# Designing a minibinder for a HicA family toxin

The target is a HicA family addiction module toxin from Candidatus Thiodiazotropha endoloripes.

Target sequence: MDYDELVARLEQSGNNTRCNDLKAWLEDAGFNLKQGKGNHFVITHPQIDGFTTGSFDCGHGTNKPVKKPYITKILNHIVKRYEEEIRNYLESKK

Starting binder: SKLSIKTLIKMKEELEKIDSEDYDGAMKILKKAIEENENAEELIKEVEKYKNPELTPVETIMMAAESVLFMKFAAENN

Predicted structure:
């Protein structure tokens, strides 16, 4: 997955991005997910110095769609803010 | 008089330890953060901005705290 594909997936997801898909996309882009209480996940990126933390909640259940406000926030505050760093990470792993 | 980064991080950590549907827990954590700071106006504004029928109070306060942290980190790194 490259950076442009990550953005396209998040922009086109609507209410259809499932918890496991979002996890996989973020992990492939170099993010770590720390599980809090229940299905709450804190997003970190070890390759980005000074990274502003983010999170999302998958609710009670198995592989539910992630609520759109989380997708919008992740896209705008994390993925677009750190475009350069994410592109560099993805190139460094080939 | 500004809401500190340290207070916001502590509030996020406390919210991470409760269920997203623990409404009383969310309000207790928010009230504590407001009481510990004389000027919590920026947090209150972000909570109102993120209010959404799809989100629980835990989720709303978490998003608000992350947004305020985002703005503070952006200001410090300019």

Every structure and outcome here is computed, and none comes from a binding measurement.

## L55->Q

Problem: Binder loop residue L55 rests against target P69. True or false: compared with the starting design, our first reference, L55->Q changes predicted binding very little.

Solution: False; predicted binding deteriorates. Glutamine only grazes target K67 and P69. Proline's nonpolar ring probably prefers leucine to a polar amide.

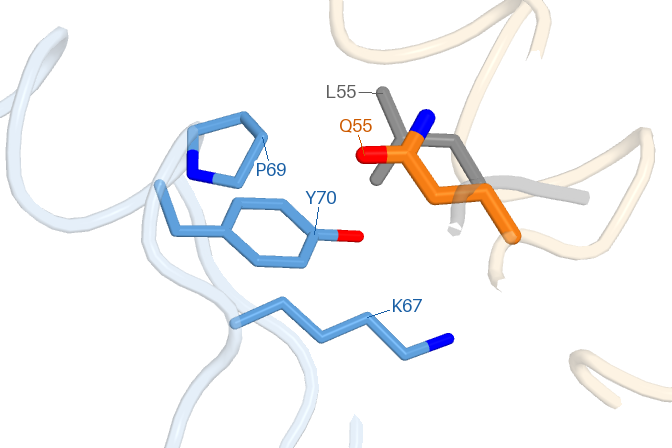
L55->Q beside target K67, P69 and Y70, with the old side chain gray, the new one orange and target residues blue. Each close-up shows one of several predicted models, with close polar atoms joined by dashes; some don't hold up in repeat predictions, and the text doesn't count them.

## E16->Q

Problem: E16, in binder helix 1, contacts target V42 and forms a backbone-to-backbone hydrogen bond with target K37. In the model, does E16->Q tighten or loosen the complex?

Solution: Neither; the modelled complex holds about as well. Glutamine keeps both contacts and adds target H40, so the charge seems dispensable. The reference stays.

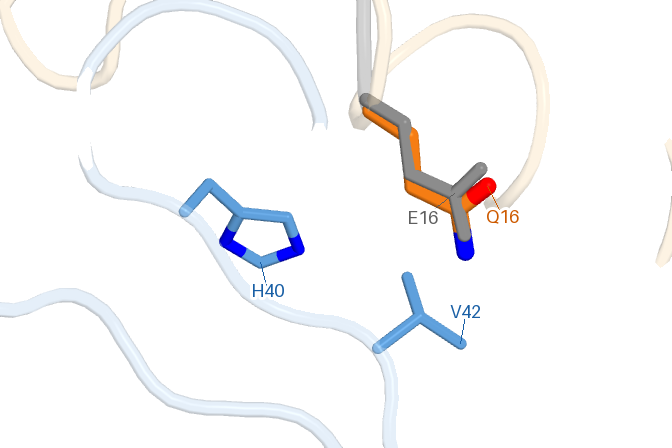
E16->Q with target H40 and V42.

## T56->I

Problem: Binder loop residue T56 brushes target K67. Pick the word for the T56->I mutant's predicted binding: stronger or weaker?

Solution: Much weaker, with no reliable bound arrangement. So light a contact cannot explain this. Threonine's hydroxyl may cap the start of binder helix 4, which isoleucine cannot do.

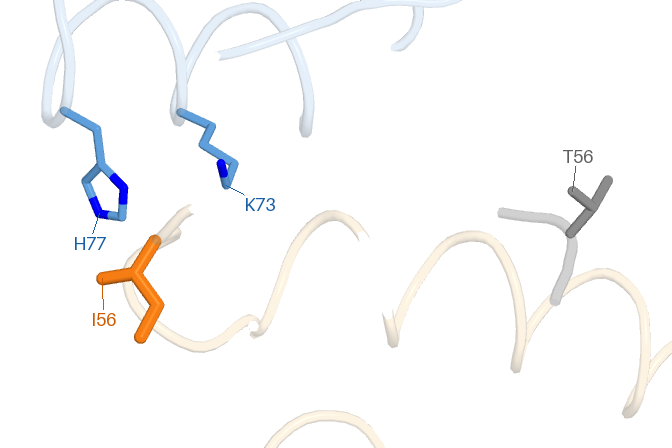
T56->I overlaid on the reference pose, with target K73 and H77.

## L55->F + F70->D

Problem: Binder L55 contacts target P69, while F70, in binder helix 4, lies against target T52, H77 and R81. True or false: L55->F + F70->D hardly changes predicted binding.

Solution: False; predicted binding falls sharply, and the model cannot place the binder with confidence. Crowding at 55 or loss of the ring at 70 could each be responsible.

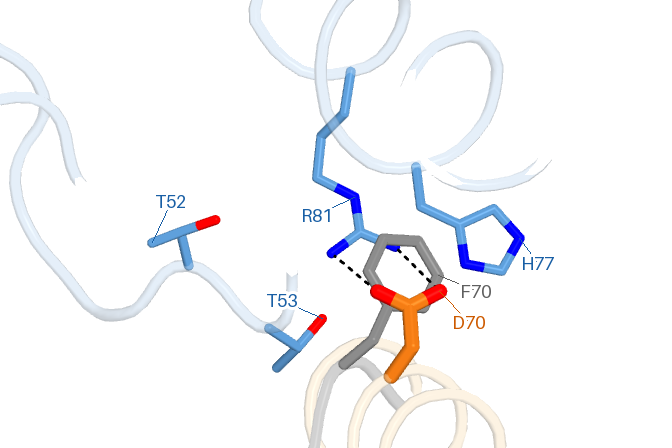
F70->D with target T52, T53, H77 and R81.

## K2->Y + S20->V

Problem: Both binder residues sit in loops. K2 has no lasting target contact, and S20 skims target D57. Does K2->Y + S20->V tighten or loosen the modelled complex?

Solution: It tightens the modelled complex, and this mutant becomes the reference. Binder V20 settles against target D57, while Y2 makes no stable contact. Valine's added surface is a plausible cause, though neither substitution is tested alone.

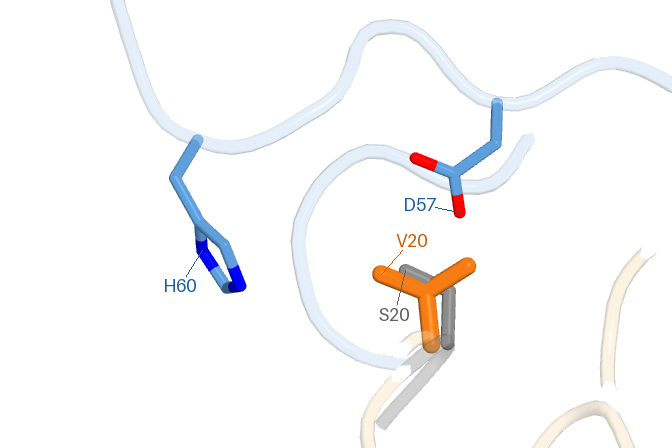
S20->V with target D57 and H60.

## E16->Y

Problem: In the current reference, binder E16 contacts target H40 and V42 and bonds to target K37 through the backbone. Is the E16->Y mutant's predicted binding stronger or weaker?

Solution: Weaker. Tyrosine keeps those contacts and reaches target S55, but binder E59 and E66 lose their packing against target K67 and T53, respectively. Fitting the ring may carry a cost in these surroundings.

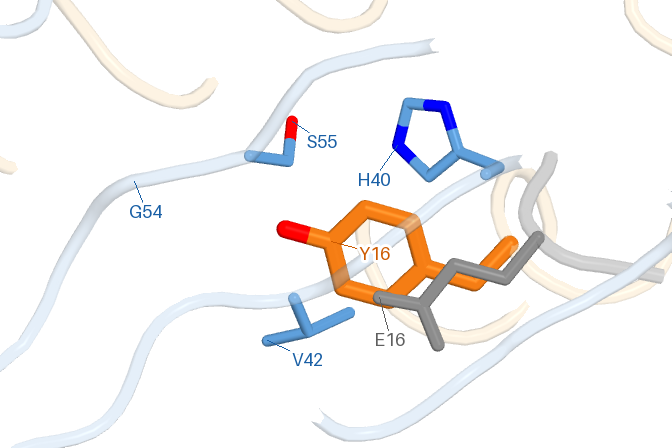
E16->Y with target H40, V42, G54 and S55.

## E16->Y + K17->S

Problem: Binder E16 meets target K37, H40 and V42, and its helix neighbor K17 grazes target K37. True or false: E16->Y + K17->S leaves predicted binding nearly unchanged.

Solution: False; predicted binding improves, and both substitutions enter the reference. Y16 makes the same contacts as in the single mutant, and S17 still only skims target K37. With tyrosine present, K17->S makes the difference, perhaps by removing a positive charge near the target's lysine or by making room.

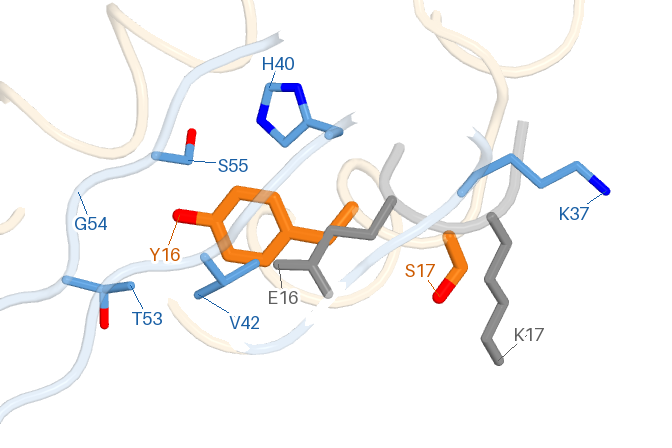
E16->Y + K17->S with target K37, H40, V42, T53, G54 and S55.

## N52->Q + E54->D

Problem: In the loop before binder helix 4, N52 lightly touches target P69, and E54 has a backbone hydrogen bond with target K67. Does N52->Q + E54->D tighten or loosen the modelled complex?

Solution: It loosens the modelled complex greatly. Binder Q52 gains packing against target P69 and D54 keeps the bond, so the contacts offer no explanation. Either substitution might strain the loop.

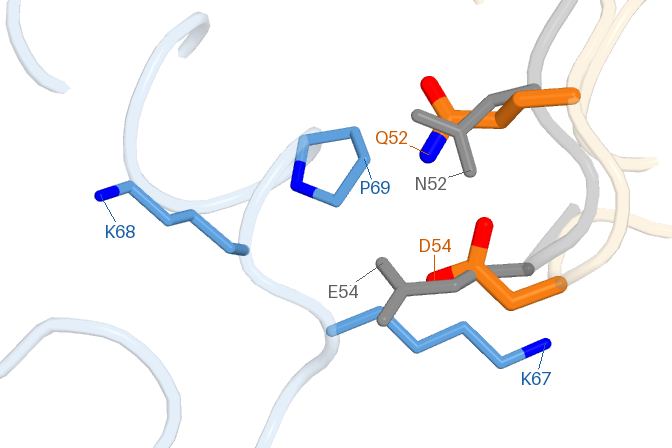
N52->Q + E54->D with target K67, K68 and P69.

## F70->N

Problem: Binder F70 now lies against target H77 and R81. Stronger or weaker: what is predicted for F70->N binding?

Solution: Far weaker. Asparagine hydrogen-bonds to target T52 and gains a backbone bond with target R81, but the packing against H77 and R81 is gone. Binder E66 also loses its salt bridge to target K73. Polar bonds apparently cannot replace a broad ring here.

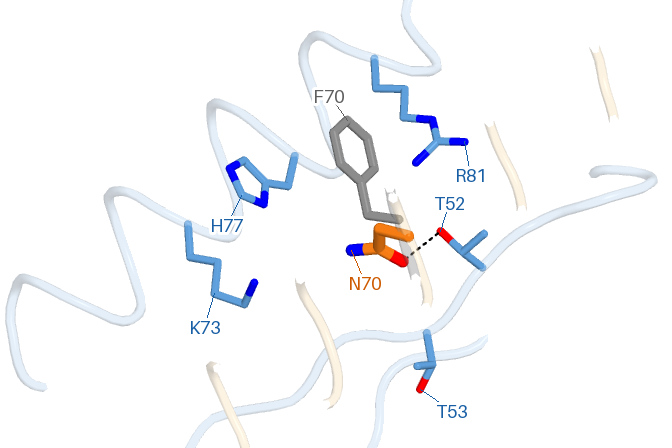
F70->N with target T52, T53, K73, H77 and R81.

## E54->G

Problem: Binder E54 holds target K67 through a backbone hydrogen bond. True or false: E54->G changes predicted binding very little.

Solution: True, and the reference keeps E54. Glycine preserves the bond, which suggests that the glutamate side chain contributes little.

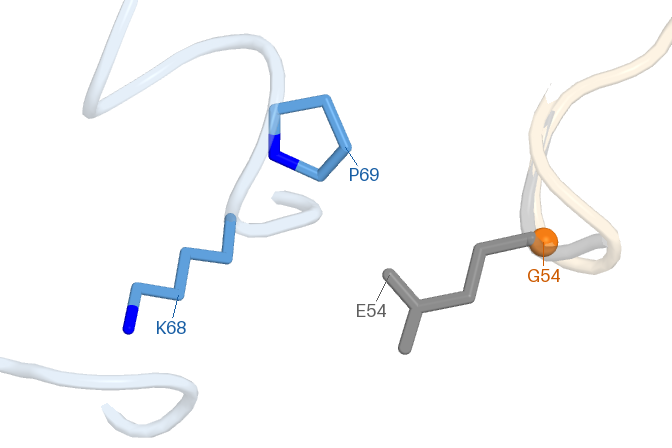
E54->G with target K68 and P69.

## E59->D + F70->Y

Problem: E59, in binder helix 4, forms a salt bridge with target K67 and a hydrogen bond with target Y70, packing against both despite the like charge of nearby target D57. Binder F70 contacts target H77 and R81. Does E59->D + F70->Y tighten or loosen the modelled complex?

Solution: It loosens the modelled complex considerably. Aspartate keeps both polar links but loses the packing against target K67, and tyrosine keeps the ring's contacts. Binder Y16 also trades target S55 for K34 and Q35. The shorter acid may fit poorly, but the added hydroxyl could also be at fault.

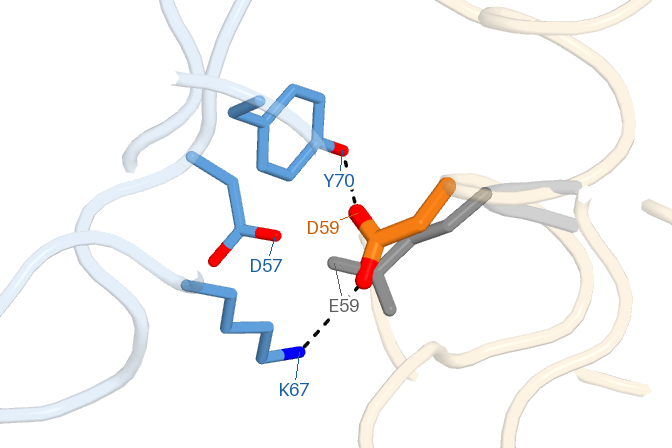
E59->D with target D57, K67 and Y70.

## Y16->F

Problem: Binder Y16 lies against target H40, V42 and S55, with a backbone bond to target K37. Is predicted binding stronger or weaker after Y16->F?

Solution: Much weaker. Phenylalanine keeps the other contacts but leaves target S55 and picks up target Q35, G36 and F41. Tyrosine's hydroxyl may help orient the ring, although it shows no hydrogen bond to the target in the reference.

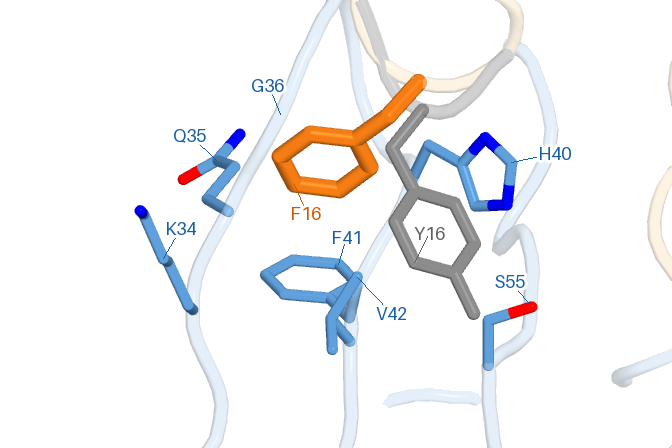
Y16->F with target K34, Q35, G36, H40, F41, V42 and S55.

## A74->E

Problem: A74, in binder helix 4, makes no consistent target contact. True or false: A74->E has little effect on predicted binding.

Solution: False; predicted binding improves, and E74 joins the reference. Glutamate lies against target R81 and forms a salt bridge with it, probably helping by supplying both the reach and the charge that alanine lacks.

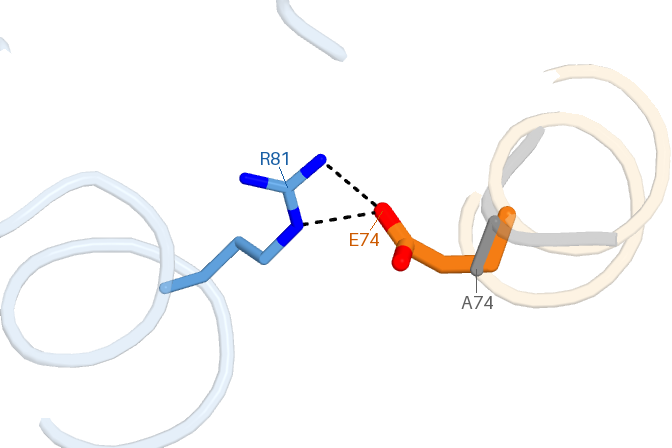
A74->E with target R81.

## E42->K + M62->I

Problem: E42, in binder helix 3, has no stable target contact, while M62, in helix 4, rests on target H40. Does E42->K + M62->I tighten or loosen the modelled complex?

Solution: It loosens the modelled complex. Binder K42 likewise finds no partner, and I62 only brushes target H40 and S55. Branched isoleucine may lack methionine's reach, though the charge reversal could also contribute.

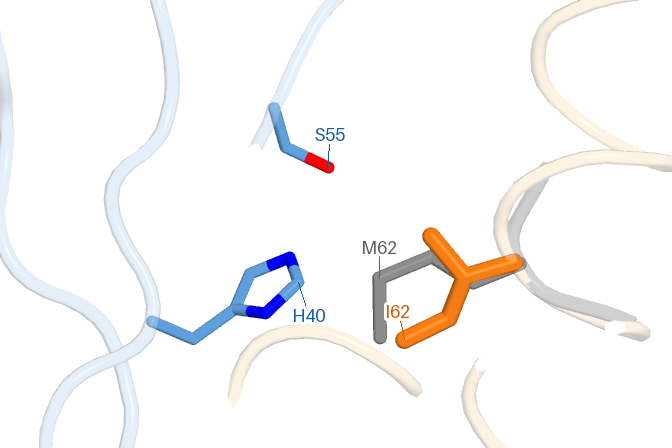
M62->I with target H40 and S55.

## Y50->H + E59->Y

Problem: Y50, in binder helix 3, contacts target K73, and binder E59 bonds to target K67 and Y70. Is the predicted binding of Y50->H + E59->Y stronger or weaker?

Solution: Far weaker, and no trustworthy complex emerges. Tyrosine at 59 cannot form the salt bridge, a likely cost, but its effect is not separated from that of the smaller ring at 50.

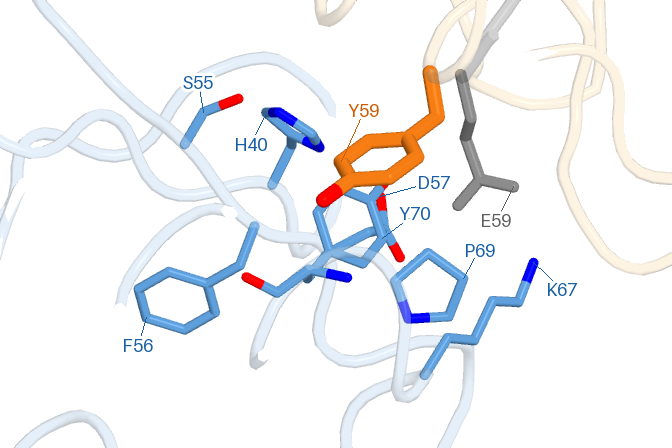
E59->Y overlaid on the reference pose, with target H40, S55, F56, D57, K67, P69 and Y70.

## I9->Q

Problem: I9, in binder helix 1, has no persistent target contact. True or false: I9->Q makes little difference to predicted binding.

Solution: False; predicted binding improves, making this mutant the reference. Glutamine has no persistent contact either, so the interface does not explain the gain. A polar residue may simply suit this spot on the helix.

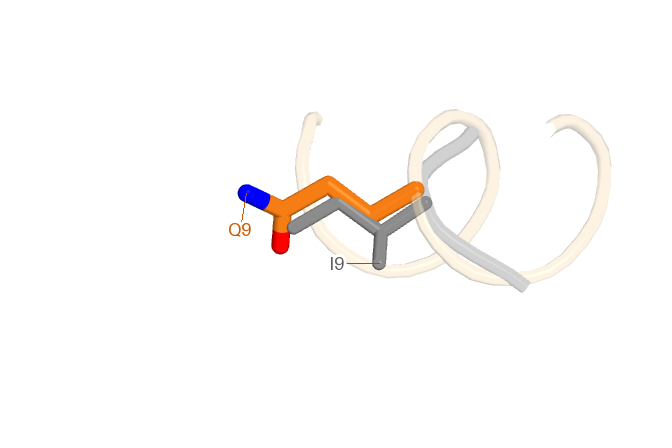
I9->Q, with no target residue near enough to draw.

## E59->F + F70->P

Problem: Binder E59 engages target K67 and Y70, and binder F70 contacts target H77 and R81. Does E59->F + F70->P tighten or loosen the modelled complex?

Solution: It loosens the modelled complex severely, leaving the binder's placement uncertain. Phenylalanine cannot make glutamate's polar links, and proline removes an aromatic ring and may kink helix 4. Either could be enough.

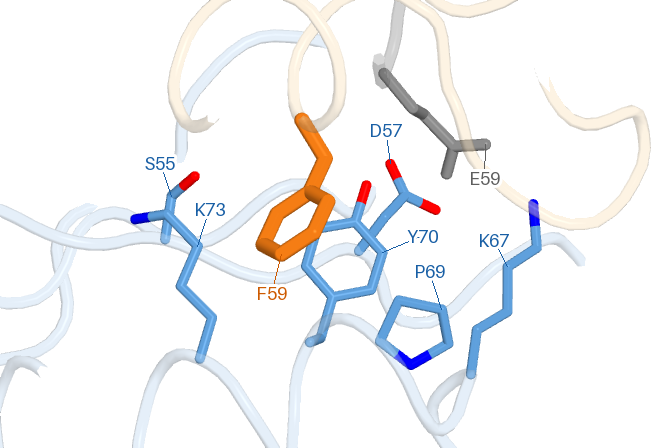
E59->F overlaid on the reference pose, with target S55, D57, K67, P69, Y70 and K73.

## E54->N

Problem: Binder E54 has its backbone hydrogen bond with target K67. Pick the word for E54->N's predicted binding: stronger or weaker?

Solution: Much weaker. The binder shifts, leaving N54 without that bond and just grazing target K34. Binder K12 and F73 lose their contacts with target T53 and T52. Since glycine is tolerated, lost charge is an unlikely cause. Asparagine, and perhaps the similar aspartate, may favor a different loop shape.

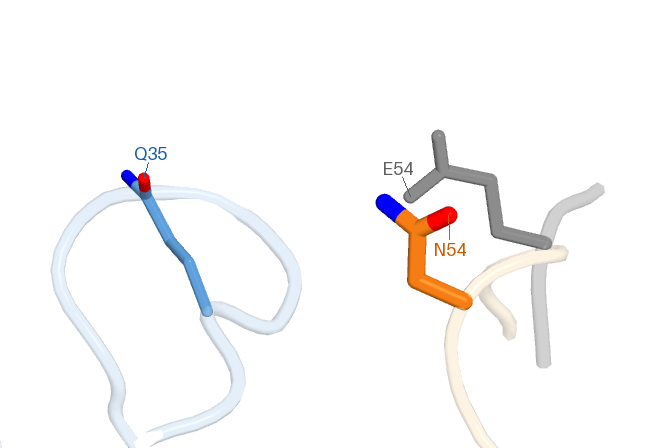
E54->N, with the reference binder overlaid on the mutant's pose and target Q35 drawn.

## What this target wants

The best design carries K2->Y + I9->Q + E16->Y + K17->S + S20->V + A74->E. Its predicted binding is far better than the starting binder's, and its interface is modelled with confidence.

Final binder: SYLSIKTLQKMKEELYSIDVEDYDGAMKILKKAIEENENAEELIKEVEKYKNPELTPVETIMMAAESVLFMKFEAENN

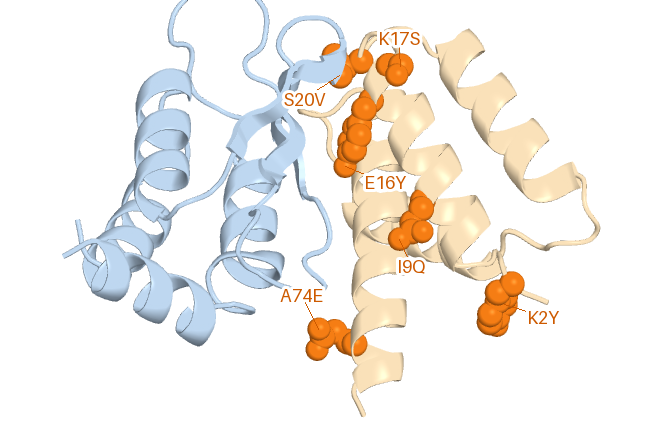
The final complex, with the target pale blue, the binder pale orange and side chains that differ from the start as orange spheres.

Binder helix 4 carries much of the interface. The predictions favor glutamate at 59 for target K67 and Y70, phenylalanine at 70 for target H77 and R81, and glutamate at 74 for target R81. Methionine at 62 appears to suit target H40, though that evidence comes from a double mutant. Binder M63 lies against target P69, Y70 and K73, and binder E66 bonds to target S55 and K73, but neither is ever varied.

Against the target's strands, the predictions favor tyrosine at binder position 16 when paired with serine at 17, and possibly valine at 20. In the loop before helix 4, they favor leucine at 55 for target P69, threonine at 56, and a residue at 54 that preserves the backbone bond to target K67, as glutamate and glycine do.

The substitutions to avoid, by these predictions, are glutamine at 55, isoleucine at 56, phenylalanine at 16, and asparagine at 54 or 70. Every mutant that replaces binder E59 also fares far worse, although each carries a second substitution.